Researcher: The target is fibroblast growth factor 7 isoform X2, from Galeoidea: MDFFHPQLVFNKKKTGSVSFACNDMTPDQLAGSVNCSSSPERHTRSYDYMEGGDVRIRKLFCRTQFYLRIDKKGKIKGTDNPSCNYCILEIRTVSVGVVAIRGVESDYFLAMNKSGKLYSKRNCNEDCNFRELIEENNYNTYSSAKWTHNGQKMFVALNQKGMTIRGKRTKKESKSSHFLPMAVS

The starting design is a 68-residue minibinder: QPLADRPLTPEEQARFERLRGRPFSEQMRGFLRHEDEAVEQGYSSREAFQIAMRLLKALSDAARAAAQ

Predicted structure:
């Protein structure tokens, strides 16, 4: 092992502000050091939660007016009930620009397979890695970090009935792929 | 003033008054409608978001104040 300081590894501020998870990809922050405080405060999302730490607890509100929901049986769909506990998600940075999304109550990770089907897993694998981007319209998109279809990204999306859309049929520009991270409460 | 920080227009103030105290789902629908209307008026998607977010922030602040 190298010279990782144990305090640095477990320090939430270190992993969110300095650490290996948040600086791997950014050209201006490729600091092999422990600095990873590149939280995107400049993303104009000051409405509920500002910090780009390693771990954020959020509800993900889709522009189709549904909250992303992972229930106790591992089912993934939208709900229009903002008080649903299955909408409380842990969004954890796994590398620069890449997150894992876990239902806090259900303890399932969101996953997408090669065909673009959203499903859930108890334990992460590469299917659980999503590229989190803030688009020009200030909404977040989440696309499979592992899988594409015909060179096109496949997005997490909820249709107008709150049902998931196969990633092969998703578009970056569609409201169905646009999410606002909301503070829990 | 930045769009996110400007005072509410008279129309926005009226929308705020209609939406304050309403269920959060209704407030979010109002946010999305306000955003769409800004795009229809010729604002960019970034500007429209900021305009609508100003309204949502006001509603959120009022809800927090009422809960105290």
């Amino acid at each position: 092992m190298d010279f990782f300081h144990p305090q640095l590894v477990f320090n939430k501020k270190k992993t969110g502000s300095v650490s290996f998870a948040c600086n791997d990809m950014t050209p201006d922050q490729l600091a092999g050091s422990v600095n990873c405080s590149s939280s995107p405060e400049r993303h104009t999302r000051s409405y509920d939660y500002m910090e780009g730490g390693d771990v954020r607890i959020r509800k993900l509100f889709c522009r189709t007016q549904f909250y992303l929901r992972i229930d106790k049986k591992g089912k993934i769909k939208g709900t229009d009930n903002p008080s649903c506990n299955y909408c409380i998600l842990e969004i954890r940075t796994v590398s620069v620009g890449v997150v894992a999304i876990r239902g806090v109550e259900s303890d399932y990770f969101l996953a997408m397979n090669k065909s673009g089907k959203l499903y859930s897993k108890r334990n992460c694998n590469e299917d659980c890695n999503f590229r989190e981007l803030i688009e020009e319209n200030n909404y977040n998109t989440y696309s499979s970090a592992k899988w594409t279809h015909n060179g096109q990204k496949m997005f997490v999306a909820l249709n107008q009935k709150g049902m998931t859309i196969r990633g092969k049929r998703t578009k970056k520009e569609s409201k169905s792929s646009h999410f606002l991270p909301m503070a829990v409460s | 003033q930045p769009l996110a920080d400007r005072p509410l227009t008279p129309e926005e103030q009226a929308r705020f008054e209609r939406l304050r105290g309403r269920p959060f789902s209704e407030q979010m629908r109002g946010f999305l409608r306000h955003e769409d209307e800004a795009v229809e008026q010729g604002y960019s998607s970034r500007e429209a978001f900021q305009i609508a977010m100003r309204l949502l922030k006001a509603l959120s602040d009022a809800a927090r104040a009422a809960a105290q």

Where do they meet?

Modeller: None of these binders has been made or assayed, so structures and outcomes alike are predictions. On binder helix 2, Phe24, Met28, Phe31 and Leu32 cover a patch around target Phe61, Leu180 and Met182. Binder Glu35 and Asp36 pair with target Arg63 and Lys175, respectively. From helix 3, Ser45 and Phe49 lie against target Asn137, Asn138 and Tyr139.

Researcher: Is Glu35Val + Asp36Glu worth making in the binder?

Modeller: Probably not; binding is predicted to fall sharply. Both original residues form salt bridges, and Glu35 also hydrogen-bonds to target Tyr139. The mutant has no reliable placement, and this pair alone cannot show which substitution is responsible.

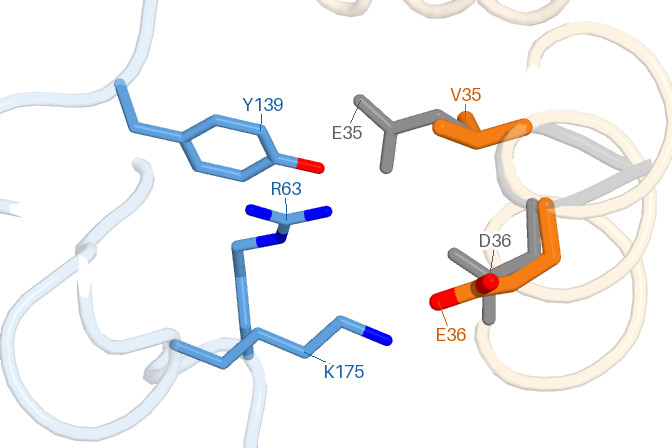
Glu35Val + Asp36Glu overlaid on the baseline pose, with old side chains gray, new ones orange, and target Arg63, Tyr139 and Lys175 blue. Here and below, any dashes link polar atoms that lie close in one sampled model; a bond that most other predictions lack is treated as absent in the text.

Researcher: Does Leu32Tyr make the binder stickier?

Modeller: No, it is predicted to be far less sticky. Leucine nestles against target Phe61, Arg63 and Gln65, whereas the mutant cannot be placed with confidence. A larger, polar-tipped ring may not fit there.

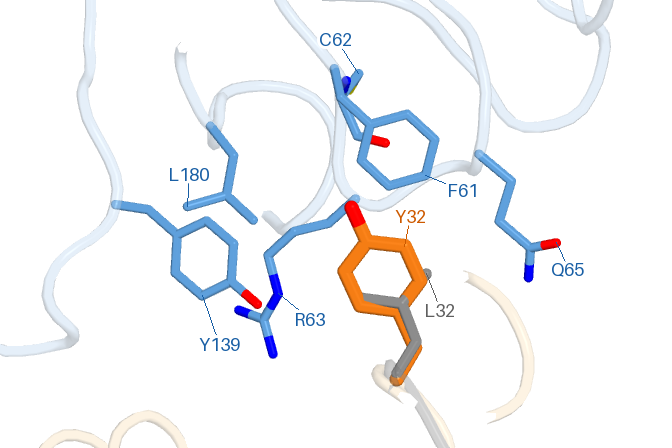
Leu32Tyr overlaid on the baseline pose, near target Phe61, Arg63 and Gln65.

Researcher: Is Glu35Val favourable on its own?

Modeller: No, the prediction is strongly unfavourable. Valine can supply neither the salt bridge to target Arg63 nor the hydrogen bond to Tyr139, and no convincing complex forms, even with binder Asp36 intact.

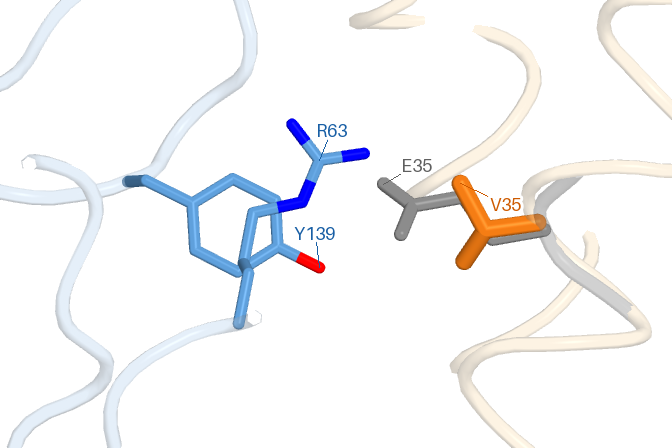
Glu35Val overlaid on the baseline pose, beside target Arg63 and Tyr139.

Researcher: Would Arg29Ala + Gln50Ser be worthwhile?

Modeller: Probably, yes. A gain in binding is predicted, and this becomes the baseline. Arg29 on helix 2 rests against target Gln65, which alanine only grazes. Position 50 on helix 3 has no lasting contact either way. The binder shifts, but the contacts don't explain the gain, and neither substitution can take sole credit.

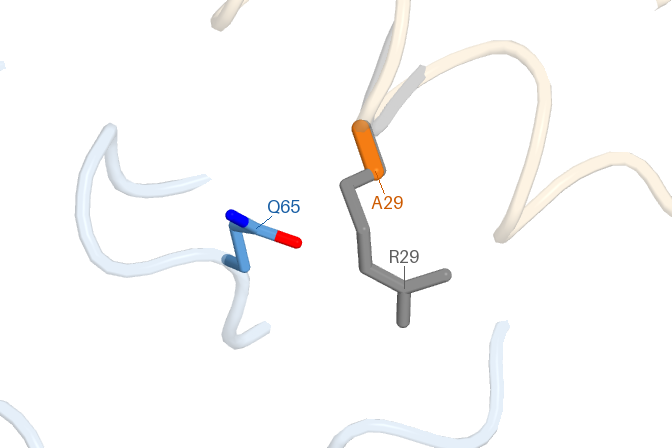
Arg29Ala beside target Gln65, with the old binder overlaid on the new pose.

Researcher: Does Glu35Arg tighten the grip on the target?

Modeller: No, the predicted grip is much weaker. A positive side chain replaces the negative partner of target Arg63, so repulsion plausibly contributes. No dependable binding arrangement emerges.

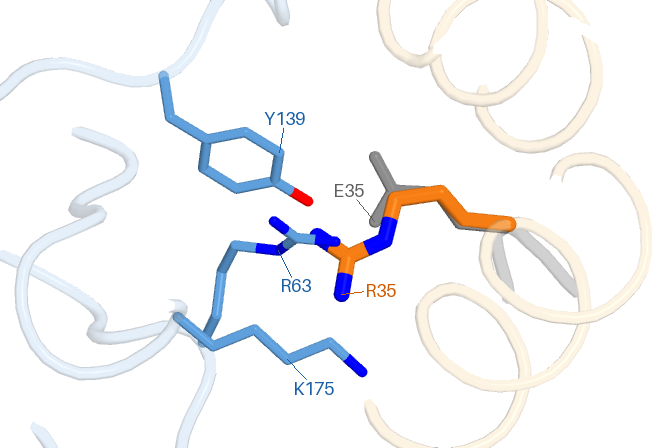
Glu35Arg overlaid on the baseline pose, near target Arg63, Tyr139 and Lys175.

Researcher: Is Arg46Gly a favourable change?

Modeller: Yes, it is predicted to be favourable, and it joins the baseline. On helix 3, arginine forms a salt bridge with target Glu136 and a hydrogen bond with Asn138; glycine bonds to Asn138 through its backbone. The binder moves, its Leu32 losing target Arg63 and its Leu56 losing target Phe3. Those losses leave the gain unexplained, though removing arginine may let the helix settle better.

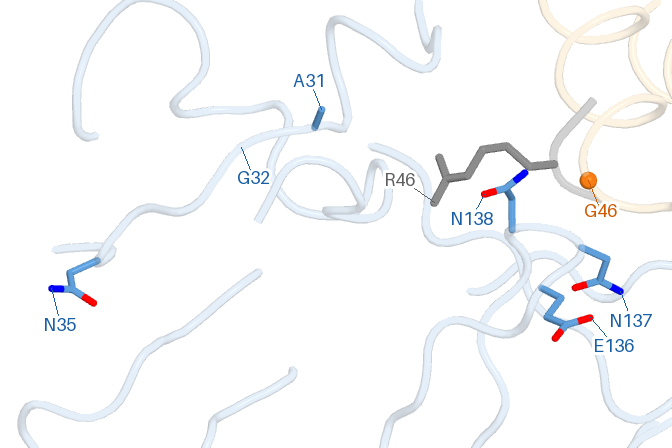
Arg46Gly with target Glu136, Asn137 and Asn138.

Researcher: I'm thinking about Met53Ser. Worth it?

Modeller: Probably not; binding is expected to drop. This helix 3 methionine only brushes target Leu180, while serine meets target Phe3 in a shifted pose. The longer, nonpolar chain may suit these hydrophobic neighbours better.

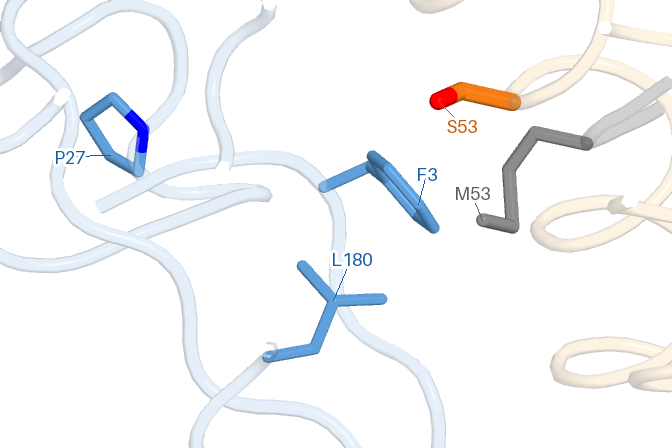
Met53Ser with target Phe3, Pro27 and Leu180.

Researcher: Does Glu35Gln make it stickier?

Modeller: No, the modelled binder is much less sticky. Although the pose changes, glutamine still lies against target Tyr139 and hydrogen-bonds to it. The salt bridge to target Arg63 is missing. Since glutamine has nearly glutamate's shape, this points to the negative charge as the key feature.

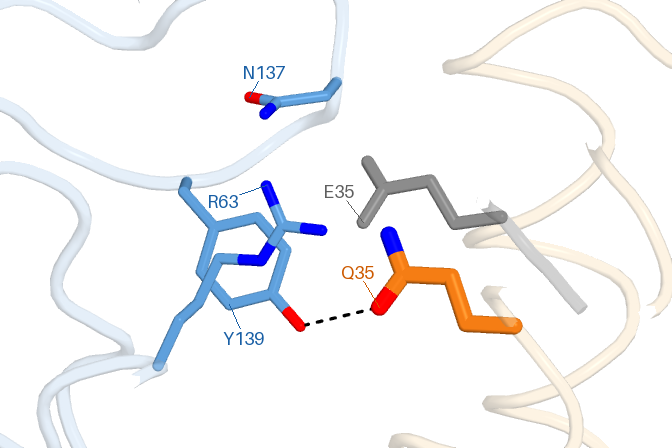
Glu35Gln with target Arg63, Asn137 and Tyr139.

Researcher: Would Phe24Glu favour binding?

Modeller: Yes, predicted binding improves, and the baseline takes it on. Phenylalanine leans on target Met182. Glutamate instead touches target Met1 and Pro82, forms a salt bridge with Lys59 and hydrogen-bonds to Tyr67. As the binder repositions, its Met28, Leu32 and Met53 gain packing against target Met182, Arg63 and Leu180, respectively, while its Asp36 loses a salt bridge to Arg63. The benefit could be local or come from this wider adjustment.

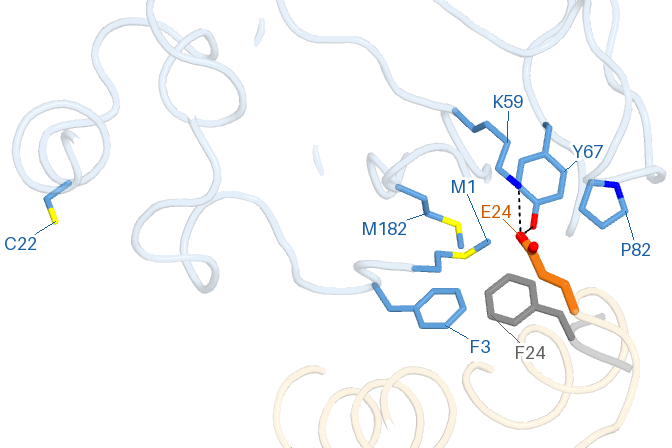
Phe24Glu with target Met1, Lys59, Tyr67, Pro82 and Met182.

Researcher: Is Gly46Ser worth adopting?

Modeller: Not for binding; little change is expected. Serine hydrogen-bonds to target Asn138, as glycine's backbone already does, so it apparently adds little. The baseline keeps glycine.

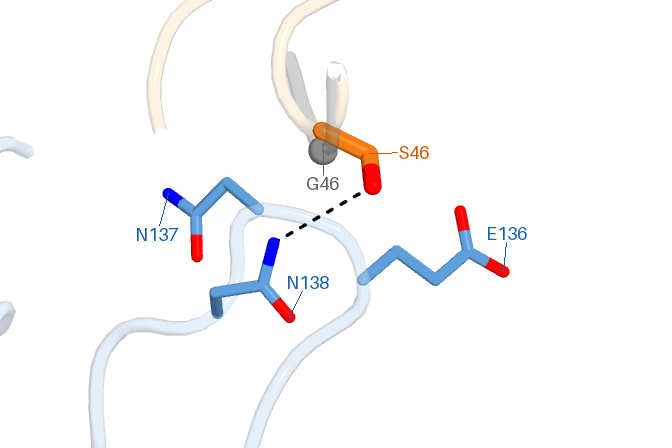
Gly46Ser with target Glu136, Asn137 and Asn138.

Researcher: Does Phe49Ala help the binder stick?

Modeller: No, it is predicted to stick less well. The ring spans target His5, Asn138, Tyr139 and Leu180, whereas alanine only skims Asn137, Asn138 and Tyr139. In the altered pose, binder Met53 reaches target Asn138 and Tyr139, and binder Ser45 leaves Asn137. Methionine seems unable to make up for the missing ring.

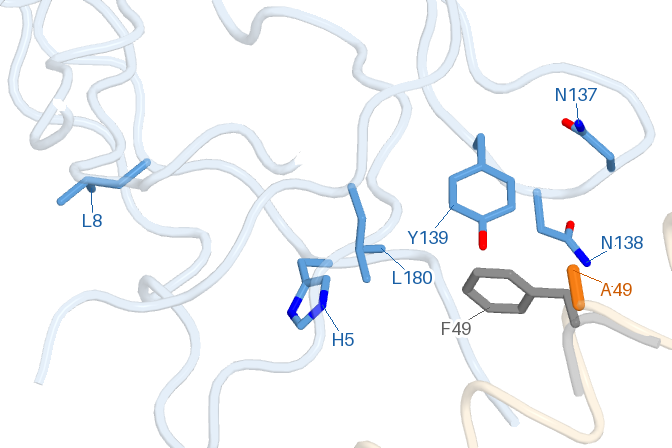
Phe49Ala with target His5, Asn138, Tyr139 and Leu180.

Researcher: Is Gly46Lys favourable?

Modeller: It is predicted to be neutral, so glycine stays. The backbone hydrogen bond to target Asn138 gives way to glancing contacts with Glu136, Asn137 and Asn138 as the binder shifts. Because lysine is tolerated, neither length nor positive charge alone seems to explain arginine's poorer showing.

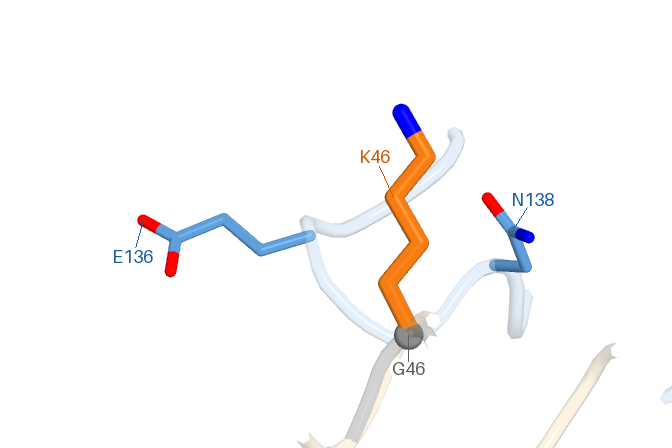
Gly46Lys near target Glu136 and Asn138, with the old binder overlaid on the new pose.

Researcher: Is Leu32Trp + Phe49Tyr worth a try?

Modeller: Probably not; a steep fall in binding is predicted. Leucine's packing around target Phe61 and phenylalanine's around target Tyr139 give way to an uncertain placement. Both replacements add bulk, so crowding is plausible, but their effects cannot be separated.

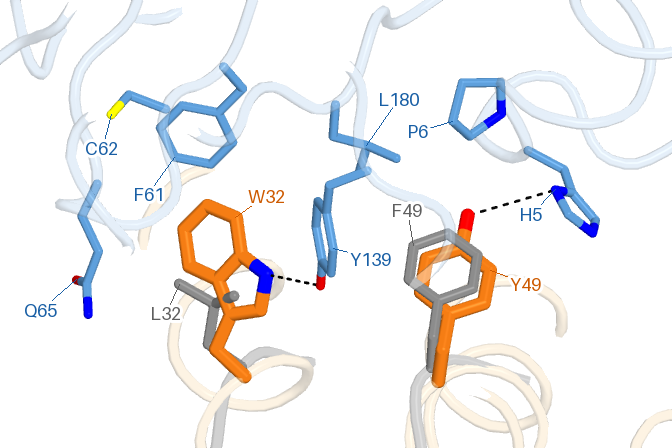
Leu32Trp + Phe49Tyr with target His5, Phe61, Gln65, Tyr139 and Leu180.

Researcher: Does Glu35Leu + Leu56Glu make the binder stickier?

Modeller: No, it is computed to be far less sticky. Leucine cannot reproduce Glu35's polar bonds to target Arg63 and Tyr139, and glutamate puts a charge where helix 3 meets target Phe3. The mutant finds no trustworthy fit. Losing Glu35 could be enough, so the effect of Leu56Glu is unknown.

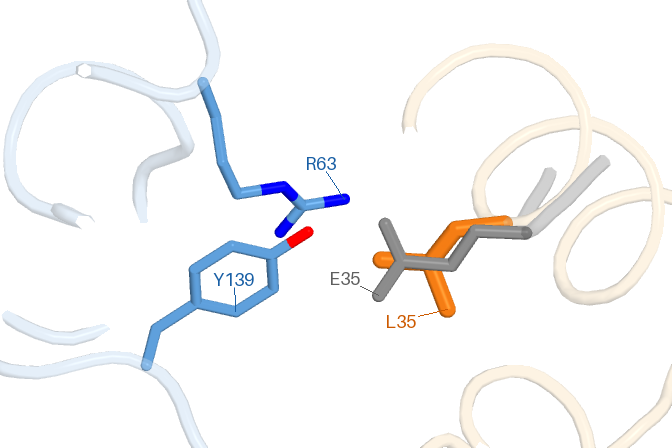
Glu35Leu with target Arg63 and Tyr139.

Researcher: Is Glu24Lys a favourable substitution?

Modeller: It is expected to neither help nor harm, and Glu24 stays. The binder shifts, and lysine keeps only the contact with target Pro82. Glutamate's bonds to target Lys59 and Tyr67 therefore look dispensable. A flexible, polar side chain of either charge may simply suit this spot better than phenylalanine.

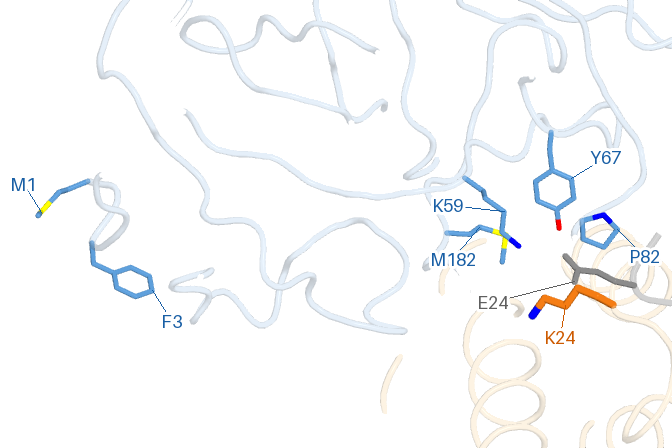
Glu24Lys with target Met1, Lys59, Tyr67 and Pro82.

Researcher: Would Leu56Ile be worthwhile?

Modeller: Not for binding; no real change is predicted, so leucine remains. Leucine rests on target Phe3, while isoleucine makes no consistent contact, suggesting that this packing contributes little.

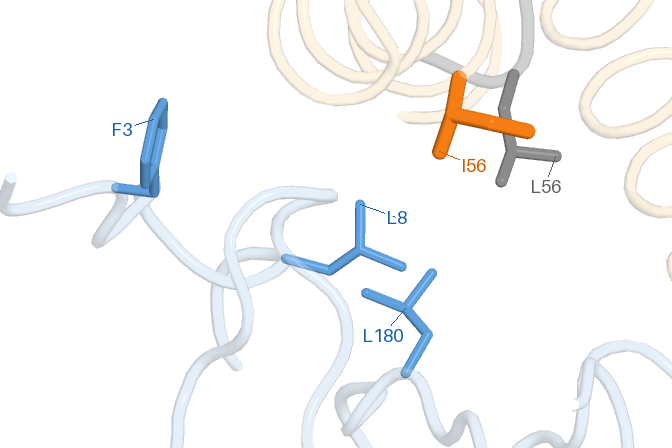
Leu56Ile with target Phe3, Leu8 and Leu180.

Researcher: Does Glu35Arg make the current baseline stickier?

Modeller: No, predicted binding again falls a long way. Without glutamate's links to target Arg63 and Tyr139, the binder has no well-defined position, despite the intervening substitutions.

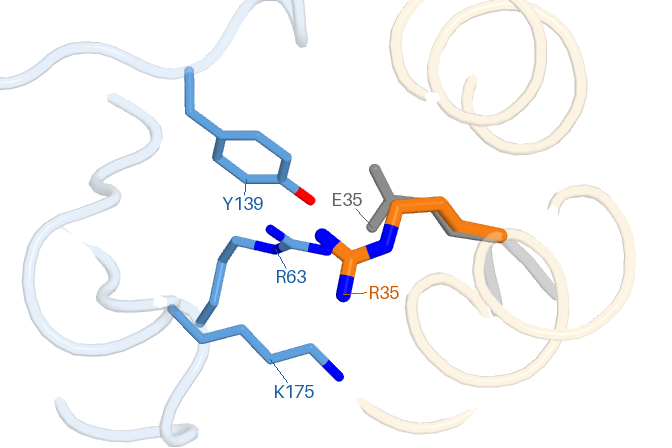
Glu35Arg overlaid on the baseline pose, beside target Arg63, Tyr139 and Lys175.

Researcher: Which design comes out best?

Modeller: The one carrying Phe24Glu + Arg29Ala + Arg46Gly + Gln50Ser. It is predicted to bind far better than the start, with a confidently modelled interface.

Its sequence is: QPLADRPLTPEEQARFERLRGRPESEQMAGFLRHEDEAVEQGYSSGEAFSIAMRLLKALSDAARAAAQ

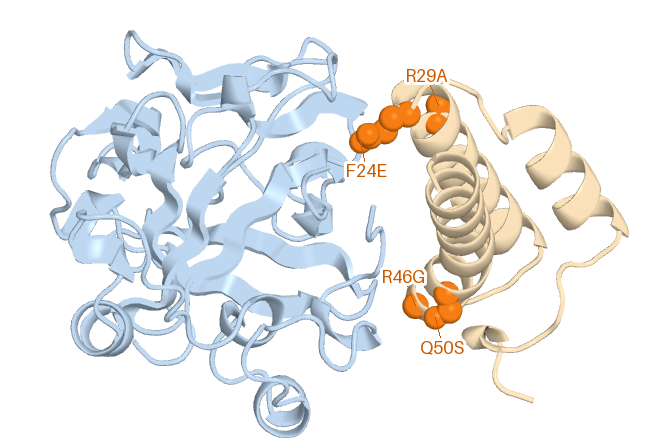
The final complex, with the target pale blue, the binder pale orange and side chains that differ from the start as orange spheres.

Researcher: What does this target want from a binder?

Modeller: Above all, the predictions favour glutamate at binder position 35, facing target Arg63 and Tyr139. Around it, they favour nonpolar packing: Leu32 against target Phe61, the Phe49 ring across target Tyr139 and Leu180, and Met53 by target Phe3 and Leu180. Binder Met28 and Asp36 also make contacts, though no mutant isolates their value.

There is more freedom at binder position 24, which accepts glutamate or lysine; at 46, which accepts glycine, serine or lysine; and at 56, which accepts leucine or isoleucine. The predictions argue against replacing Glu35 (even with glutamine), putting a large aromatic at 32, trimming 49 or 53 to a small residue, or restoring Phe24 or Arg46.